# Side-chain edits in a minibinder against the Photosystem II 11 kDa protein

The target was the Photosystem II 11 kDa protein from Mesangiospermae.

Target sequence: MVRAEDVKKEDDEGDKGVLGAITSLLDPNEKTSLGKVLPKAYLKSAREVVKTLRESLKEETKDISKFRRNADAAKESIREYLNGWRGQKRVVGEESYIALEKAIRSLASFYSKAGPSAELPQDVKSSILEDLNNAEAFL

Starting minibinder: QKKRYKRIKKRLKRLIRRAERLSKRAKKKNKAKPAFAILAIIVYLELLRMDDDEDIDEMEKIVERFEEFFEEYEREIEEEEED

Folding the sequences together gives this model.
């Protein structure tokens, strides 16, 4: 009897503790590696852009299918990032935002002028990779 | 000036949708280099659509340039599909 009552009470208490933990996980903000508090959704989206765009810019793979998957992932990540966060007052002043804006514009601006068949020049590629490193430092 | 601005923004939205369809078709054909270029161009067109400060004349030139580009690329894909 005592054991059953203790287990029930402990389970009830555990359920409240679990709800408290779940509520804490729903916090819309996260502290970055540098101690800044920013929206979790922003950080997740920005980190995904850094990850996927860097992967797409890696020097060649002979695996065309992998190259395409990387390009698709980068495009989707960038689109989601721009749709969700471009112009948002909470983030427009952040170093990560400024660096990502530069990287994305450099990539897009190059192809807008050079056309669909052009190779991405090493100096543009290196500049974009540097911007991604700068952004990541604040994410 | 507002009327012209609204029209060019609508053309940009249509151009983006066209680029999305082309990206899917290029994916089916396993074309790596043009698919990445199209994706980068989609990103550029999204930025242009979101910007409020862009020169309307410049936007029209850009839209015309990409309409020509997509028309040419669509023709390339169609030739491959006929094989």
């Amino acid at each position: 009897m005592v054991r059953a009552e203790d287990v029930k009470k402990e389970d009830d208490e555990g359920d409240k503790g679990v709800l408290g933990a779940i509520t804490s996980l729903l916090d819309p903000n996260e502290k970055t590696s540098l101690g800044k508090v920013l929206p979790k959704a922003y950080l997740k989206s920005a980190r995904e852009v850094v990850k996927t765009l860097r992967e797409s810019l890696k020097e060649e793979t002979k695996d065309i299918s992998k190259f395409r998957r990387n390009a698709d992932a980068a495009k989707e990540s960038i689109r989601e990032y721009l749709n969700g966060w471009r112009g948002q007052k909470r983030v427009v002043g952040e170093e990560s935002y400024i660096a990502l804006e530069k990287a994305i514009r450099s990539l897009a601006s190059f192809y807008s002028k050079a056309g669909p068949s052009a190779e991405l020049p090493q100096d543009v590629k290196s500049s974009i990779l540097e911007d991604l490193n700068n952004a990541e430092a604040f994410l | 000036q507002k009327k012209r601005y609204k029209r060019i923004k609508k053309r940009l939205k249509r151009l983006i949708r066209r680029a999305e369809r082309l990206s899917k078709r290029a994916k089916k054909k396993n074309k790596a280099k043009p698919a990445f270029a199209i994706l980068a161009i989609i990103v550029y067109l999204e930025l242009l659509r979101m910007d409020d400060d862009e020169d309307i004349d410049e936007m029209e030139k850009i839209v015309e340039r990409f309409e020509e580009f997509f028309e040419e690329y669509e023709r390339e894909i169609e030739e491959e599909e006929e094989d």

All structures and changes in binding described here were predicted by computation, and none was measured.

## The binder's central helix and its flanks

As a result of N30L, predicted affinity held, and the starting design remained the parent, the best design so far. In a binder loop, N30 had grazed target I64 and R68, and leucine brushed only R68. The position probably lay too far out for a hydrophobic side chain to become buried.

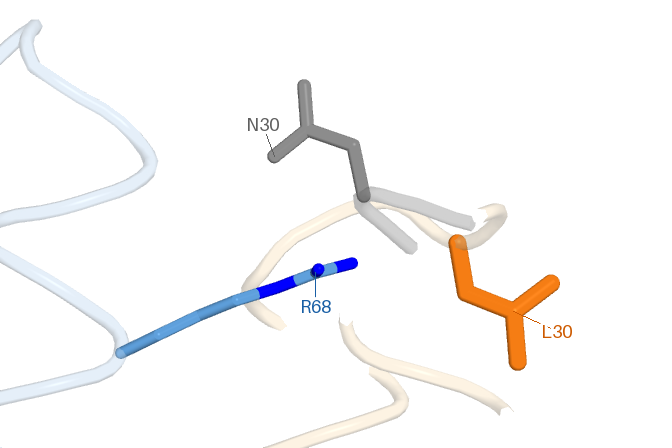
N30L near target R68, with the old binder overlaid on the new pose; old side chains are gray, new ones orange and target residues blue. Here and below, any dashes link polar atoms that lie close in one sampled model; some don't hold up in repeat predictions, and the text doesn't count them.

The computed outcome of V43F/Y44L/R49L, all in binder helix 2, was negative for binding. In the parent, V43 rested on target I78, Y44 lay against target A108 and S112, and R49 scarcely reached target N83. The mutant could not be placed reliably, so crowding by the larger phenylalanine remained a conjecture.

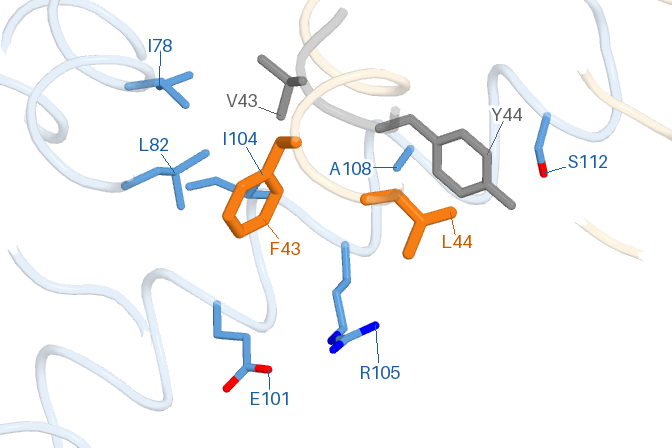
V43F and Y44L among target I78, L82, A108 and S112.

Computationally, the binder carrying N30G/Y44H/F69Y bound comparably to the parent, which was retained. H44 kept the tyrosine's contacts and added a hydrogen bond to the target backbone at A108. In helix 3, Y69 stayed on target P116 and bonded to the backbone of S112 and K113. These bonds may only have repaid the cost of displacing water.

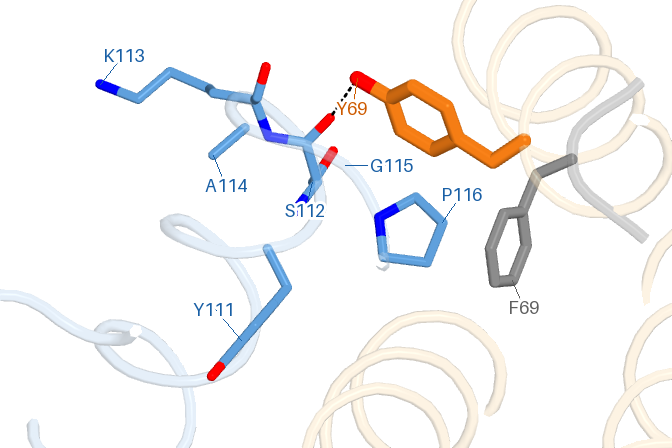
F69Y beside target S112, K113, G115 and P116.

As for E20F/A32V/F36H, the binder ended up binding far worse in the prediction, with no dependable pose. In helix 1, E20 had formed salt bridges with target K75 and R79. In helix 2, A32 had touched target I64 and F67, while F36 sat among target residues including F67, A71 and Y111. Removing the charge and making that ring polar were both plausible costs.

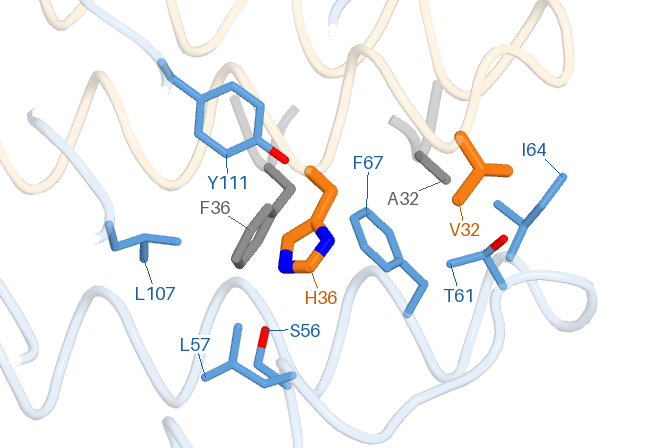
F36H and A32V near target S56, I64, F67 and Y111.

When P34I/A37R/A40I/L47M was applied, binding was predicted to strengthen, and this mutant became the parent. Along helix 2, I34 settled against target P116 and S117, whereas proline had only skimmed P116. R37 kept alanine's contacts and added hydrogen bonds to target Y111 and the backbone of P116 and A118. I40 met target L107, and M47 met target L82 and E101. Arginine's reach appeared to suit the target loop, but the pose shifted and no single edit could be credited.

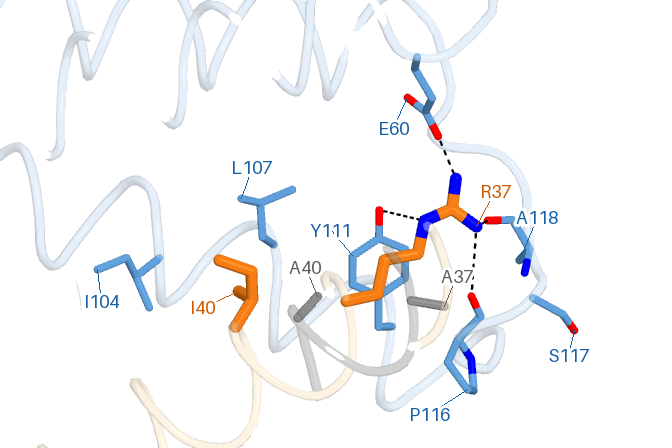
A37R and A40I with target L107, Y111, P116 and A118.

## The face against the target helices

As a result of F36L alone, predicted affinity decreased. The helix 2 phenylalanine had lain against target S56 and A71, and the leucine mutant gave no trustworthy arrangement. Hydrophobicity by itself seemed insufficient here, suggesting a need for the ring's size or flat shape.

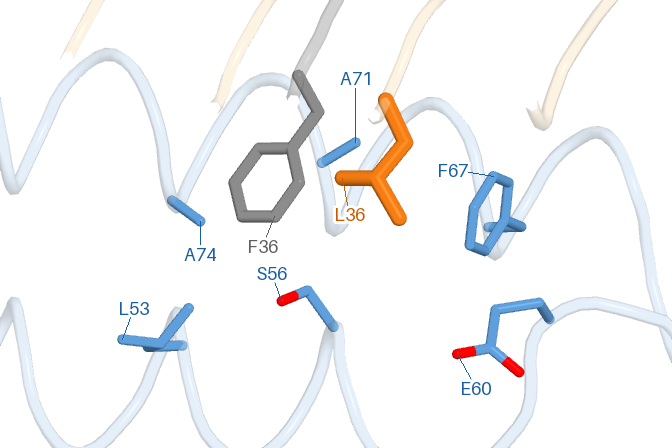
F36L amid target S56, F67 and A71.

Computed against the parent, V43I was positive for binding and was carried forward. Valine in helix 2 had touched target I78, whereas isoleucine also reached K75 and R79. The added methyl group probably filled space beside their aliphatic stems. Elsewhere, binder M47 gained packing against target R105, and binder D51 formed a salt bridge with that arginine.

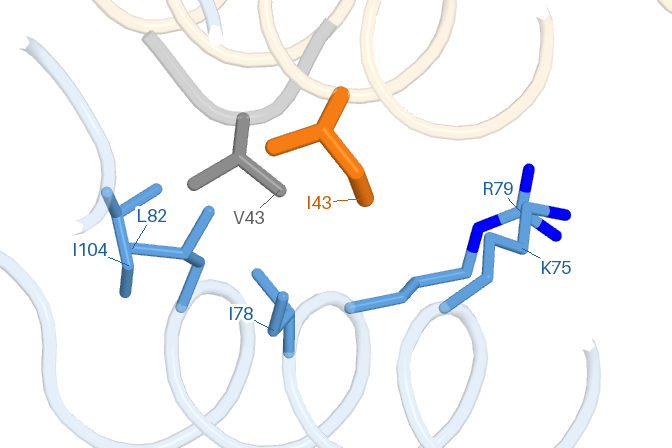
V43I facing target K75, I78 and R79.

## Charged residues around the interface

Computationally, the binder carrying K33E/E46Y/M47I/R65H bound very unfavorably compared with the parent. In helix 2, K33 had leaned on target E59 and T61, E46 had paired with target R79, and M47 had contacted target L82, R86 and R105. R65 in helix 3 was peripheral. No reliable pose emerged, but an acid near target E59 and the removal of R79's acidic partner could both have hurt.

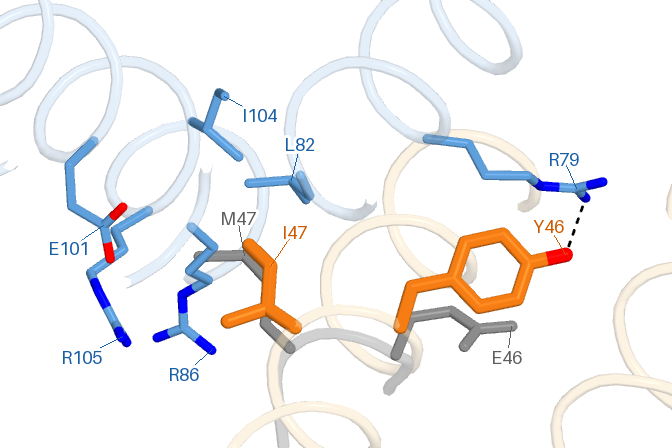
M47I and E46Y near target R79, L82, R86 and R105.

As for K33Q/F36Y/E46V/F69M, modelled binding ended up far worse, and the placement was again uncertain. The edits removed the binder's charges beside target E59 and R79, added a hydroxyl to the ring facing target F67 and A71, and took away the ring on target G115 and P116. Their separate costs could not be resolved.

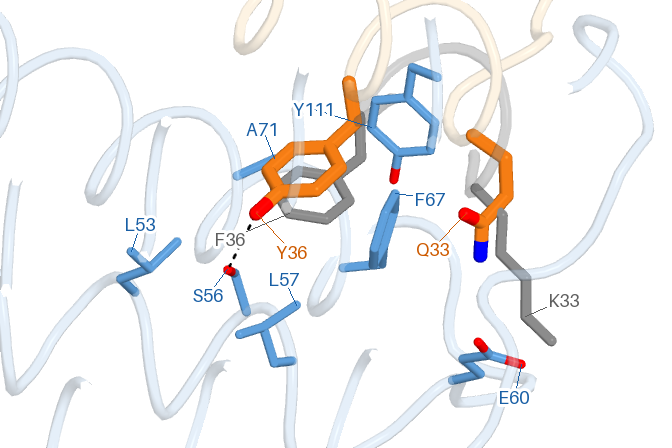
F36Y and K33Q with target S56, F67 and A71.

When K33Q/M50E/R65Q was applied, the association was predicted to weaken greatly. Binder residue 33 moved from target E59 and T61 to F67, and residue 65 lost its faint touch on target S112. In helix 2, E50 traded methionine's packing on target L82 for a salt bridge with R86. That ion pair apparently could not offset the other changes, which included binder M47 leaving target R105.

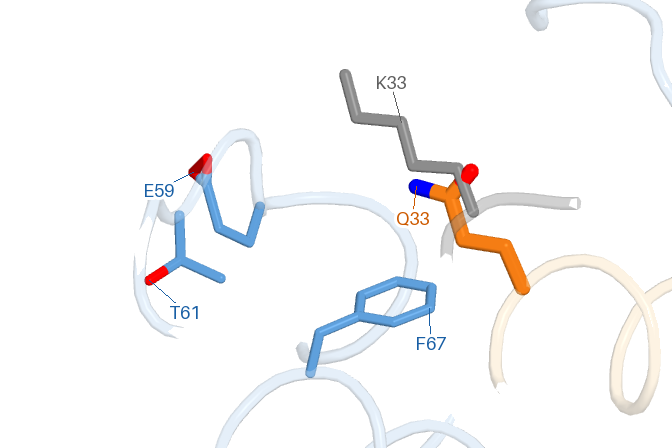
K33Q beside target E59, T61 and F67.

As a result of A32P/R37Q/E46D, predicted affinity fell sharply. Q37 stayed against target Y111 and P116, but lacked the salt bridges that arginine made in this parent with target E59 and E119, as well as its bond to the A118 backbone. The shorter D46 no longer held target R79. P32 kept alanine's contacts, although proline may have altered the start of helix 2.

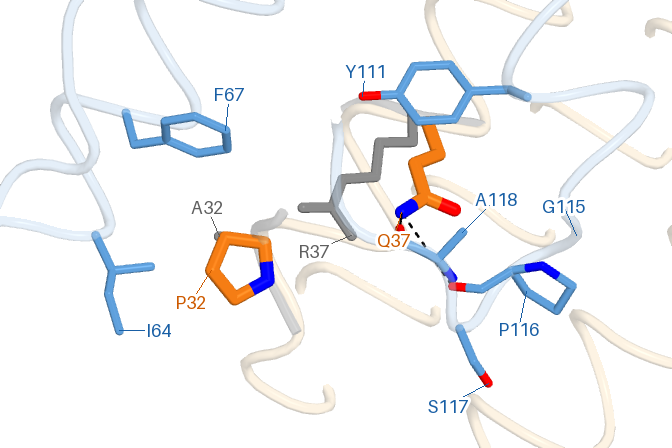
R37Q and A32P with target I64, F67, Y111 and P116.

## Helix 1 contacts and the target's P116 loop

The computed outcome of K27F/Y44E/E46D was strongly positive for binding, and the mutant became the parent. In helix 1, F27 gave up lysine's salt bridge with target D72 and lay against F67 and R68, plausibly burying more nonpolar surface. E44 touched target S112, where tyrosine had touched A108. D46 this time kept the bridge to target R79, so aspartate was tolerable in this setting. The gain belonged to the combination, since no edit was tested alone.

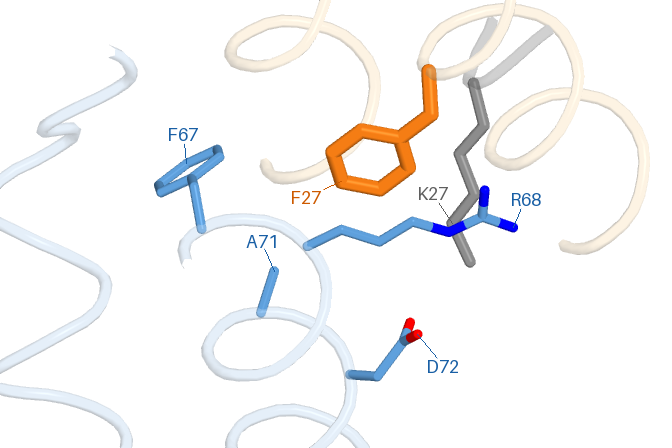
K27F beside target F67, R68 and D72.

Computationally, the binder carrying K24S/L39Y/M47L bound much less favorably than the parent. S24 in helix 1 lost lysine's marginal contact with target R68. In helix 2, L39 had fitted against target A71 and K75, whereas tyrosine left A71 for I78 and bonded to the R79 backbone. L47 reached target R105 but lost L82 and the backbone bond with R86. Binder F27 also left target F67, suggesting that the fit was disturbed beyond the edited sites.

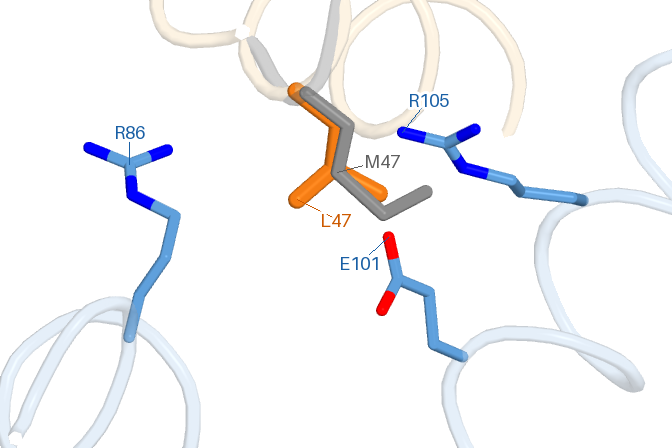
M47L near target R86, E101 and R105, with the old binder overlaid on the new pose.

As for F27H/I34V/I41L, the binder ended up with far worse predicted binding. H27 retained target R68 but not F67, and V34 fell short of target P116. In helix 2, L41 kept target Y111 but exchanged P116 for S112. Although modest chemically, these edits thinned hydrophobic packing at separate patches, which probably outweighed a new salt bridge between binder K33 and target E119.

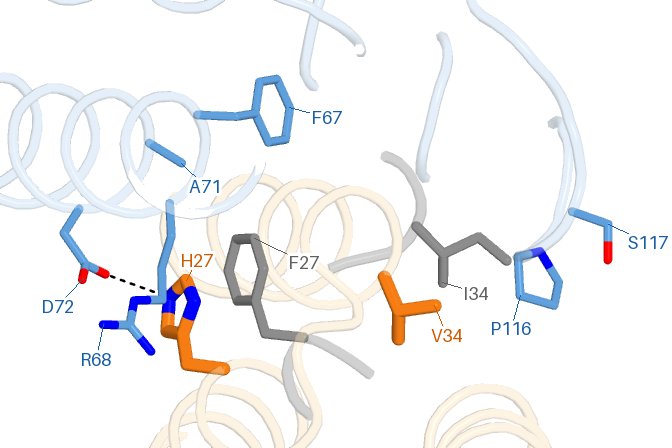
F27H and I34V with target F67, R68 and P116.

When I38Q/L39Y/I41Q was applied, the modelled interaction weakened greatly. Both helix 2 isoleucines had covered target P116, a nonpolar surface poorly suited to glutamine. The pose shifted: Q38 had no lasting partner, Y39 moved to target Y111 and P116, and Q41 moved to target K75. This exchange of partners suggested that the helix had turned, and binder F27 also lost target F67 and R68.

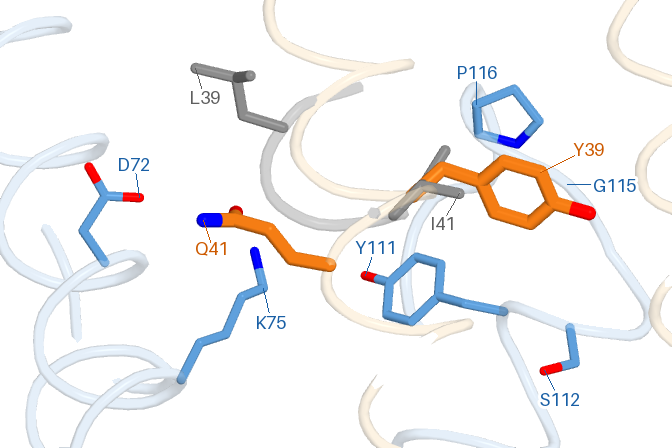
L39Y and I41Q with target K75, Y111 and P116, the old binder overlaid on the new pose.

As a result of K24S/A32G/F69Y, predicted affinity increased, and the edits were kept. S24 formed a hydrogen bond with target R68, which lysine had only grazed. G32 loosened alanine's contact with target F67, and Y69 withdrew from target G115 and P116. Meanwhile, binder F27 gained target I64, and binder Y73 gained target G115. Glycine may have made room for F27, but this was not isolated, and K24S and F69Y had each appeared earlier in mutants that brought no gain.

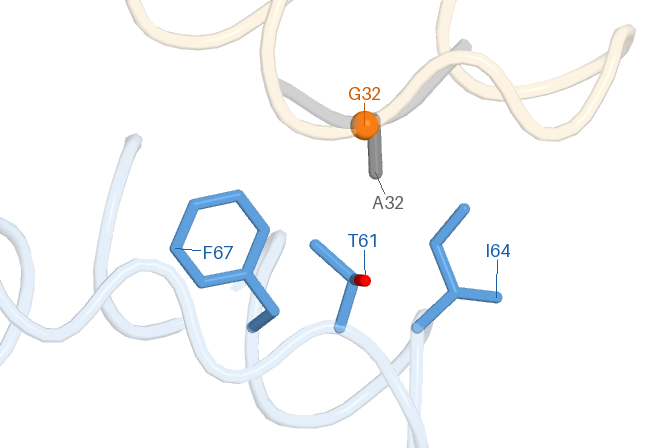
A32G beside target T61, I64 and F67.

## The interface as a whole

This last mutant was the best overall, with a confidently modelled interface and far better predicted binding than the start. It carried K24S/K27F/A32G/P34I/A37R/A40I/V43I/Y44E/E46D/L47M/F69Y.

Final sequence: QKKRYKRIKKRLKRLIRRAERLSSRAFKKNKGKIAFRILIIIIELDMLRMDDDEDIDEMEKIVERFEEYFEEYEREIEEEEED

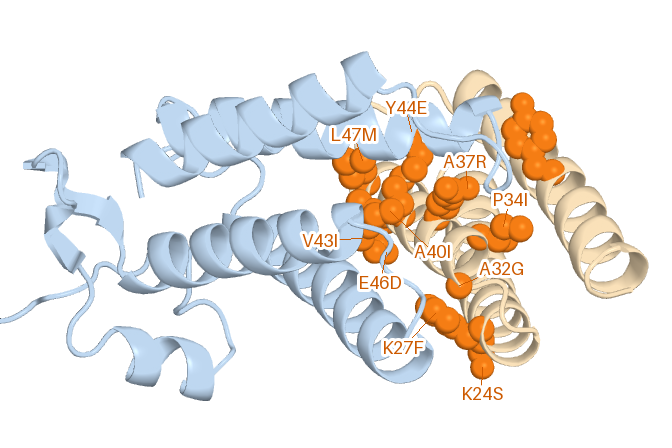
The whole final complex, with the target pale blue, the binder pale orange and side chains that differ from the start as orange spheres.

The predictions favored a hydrophobic face on binder helix 2. The clearest evidence came from single edits, which supported phenylalanine over leucine at 36, near target F67 and A71, and isoleucine over valine at 43, against target I78. Combined edits supported isoleucines at 34, 38 and 41 around target P116, L39 on target A71, I40 on target L107 and M47 on target L82, with F27 from helix 1 covering target F67.

Around this face, the favored designs complemented the target's charges. Binder R37 bridged target E59 and E119 and bonded to the loop backbone, while binder E20, E44, D46 and D51 met the basic target residues K75, R79, R86 and R105. The predictions disfavored mutants that put polar side chains into the hydrophobic face, placed tyrosine at 36 or 39, replaced K33 or R37, or removed the acid at 20 or 46, although each of these edits came with others. New hydrogen bonds or salt bridges did not by themselves ensure better predicted binding, particularly where nonpolar packing was lost.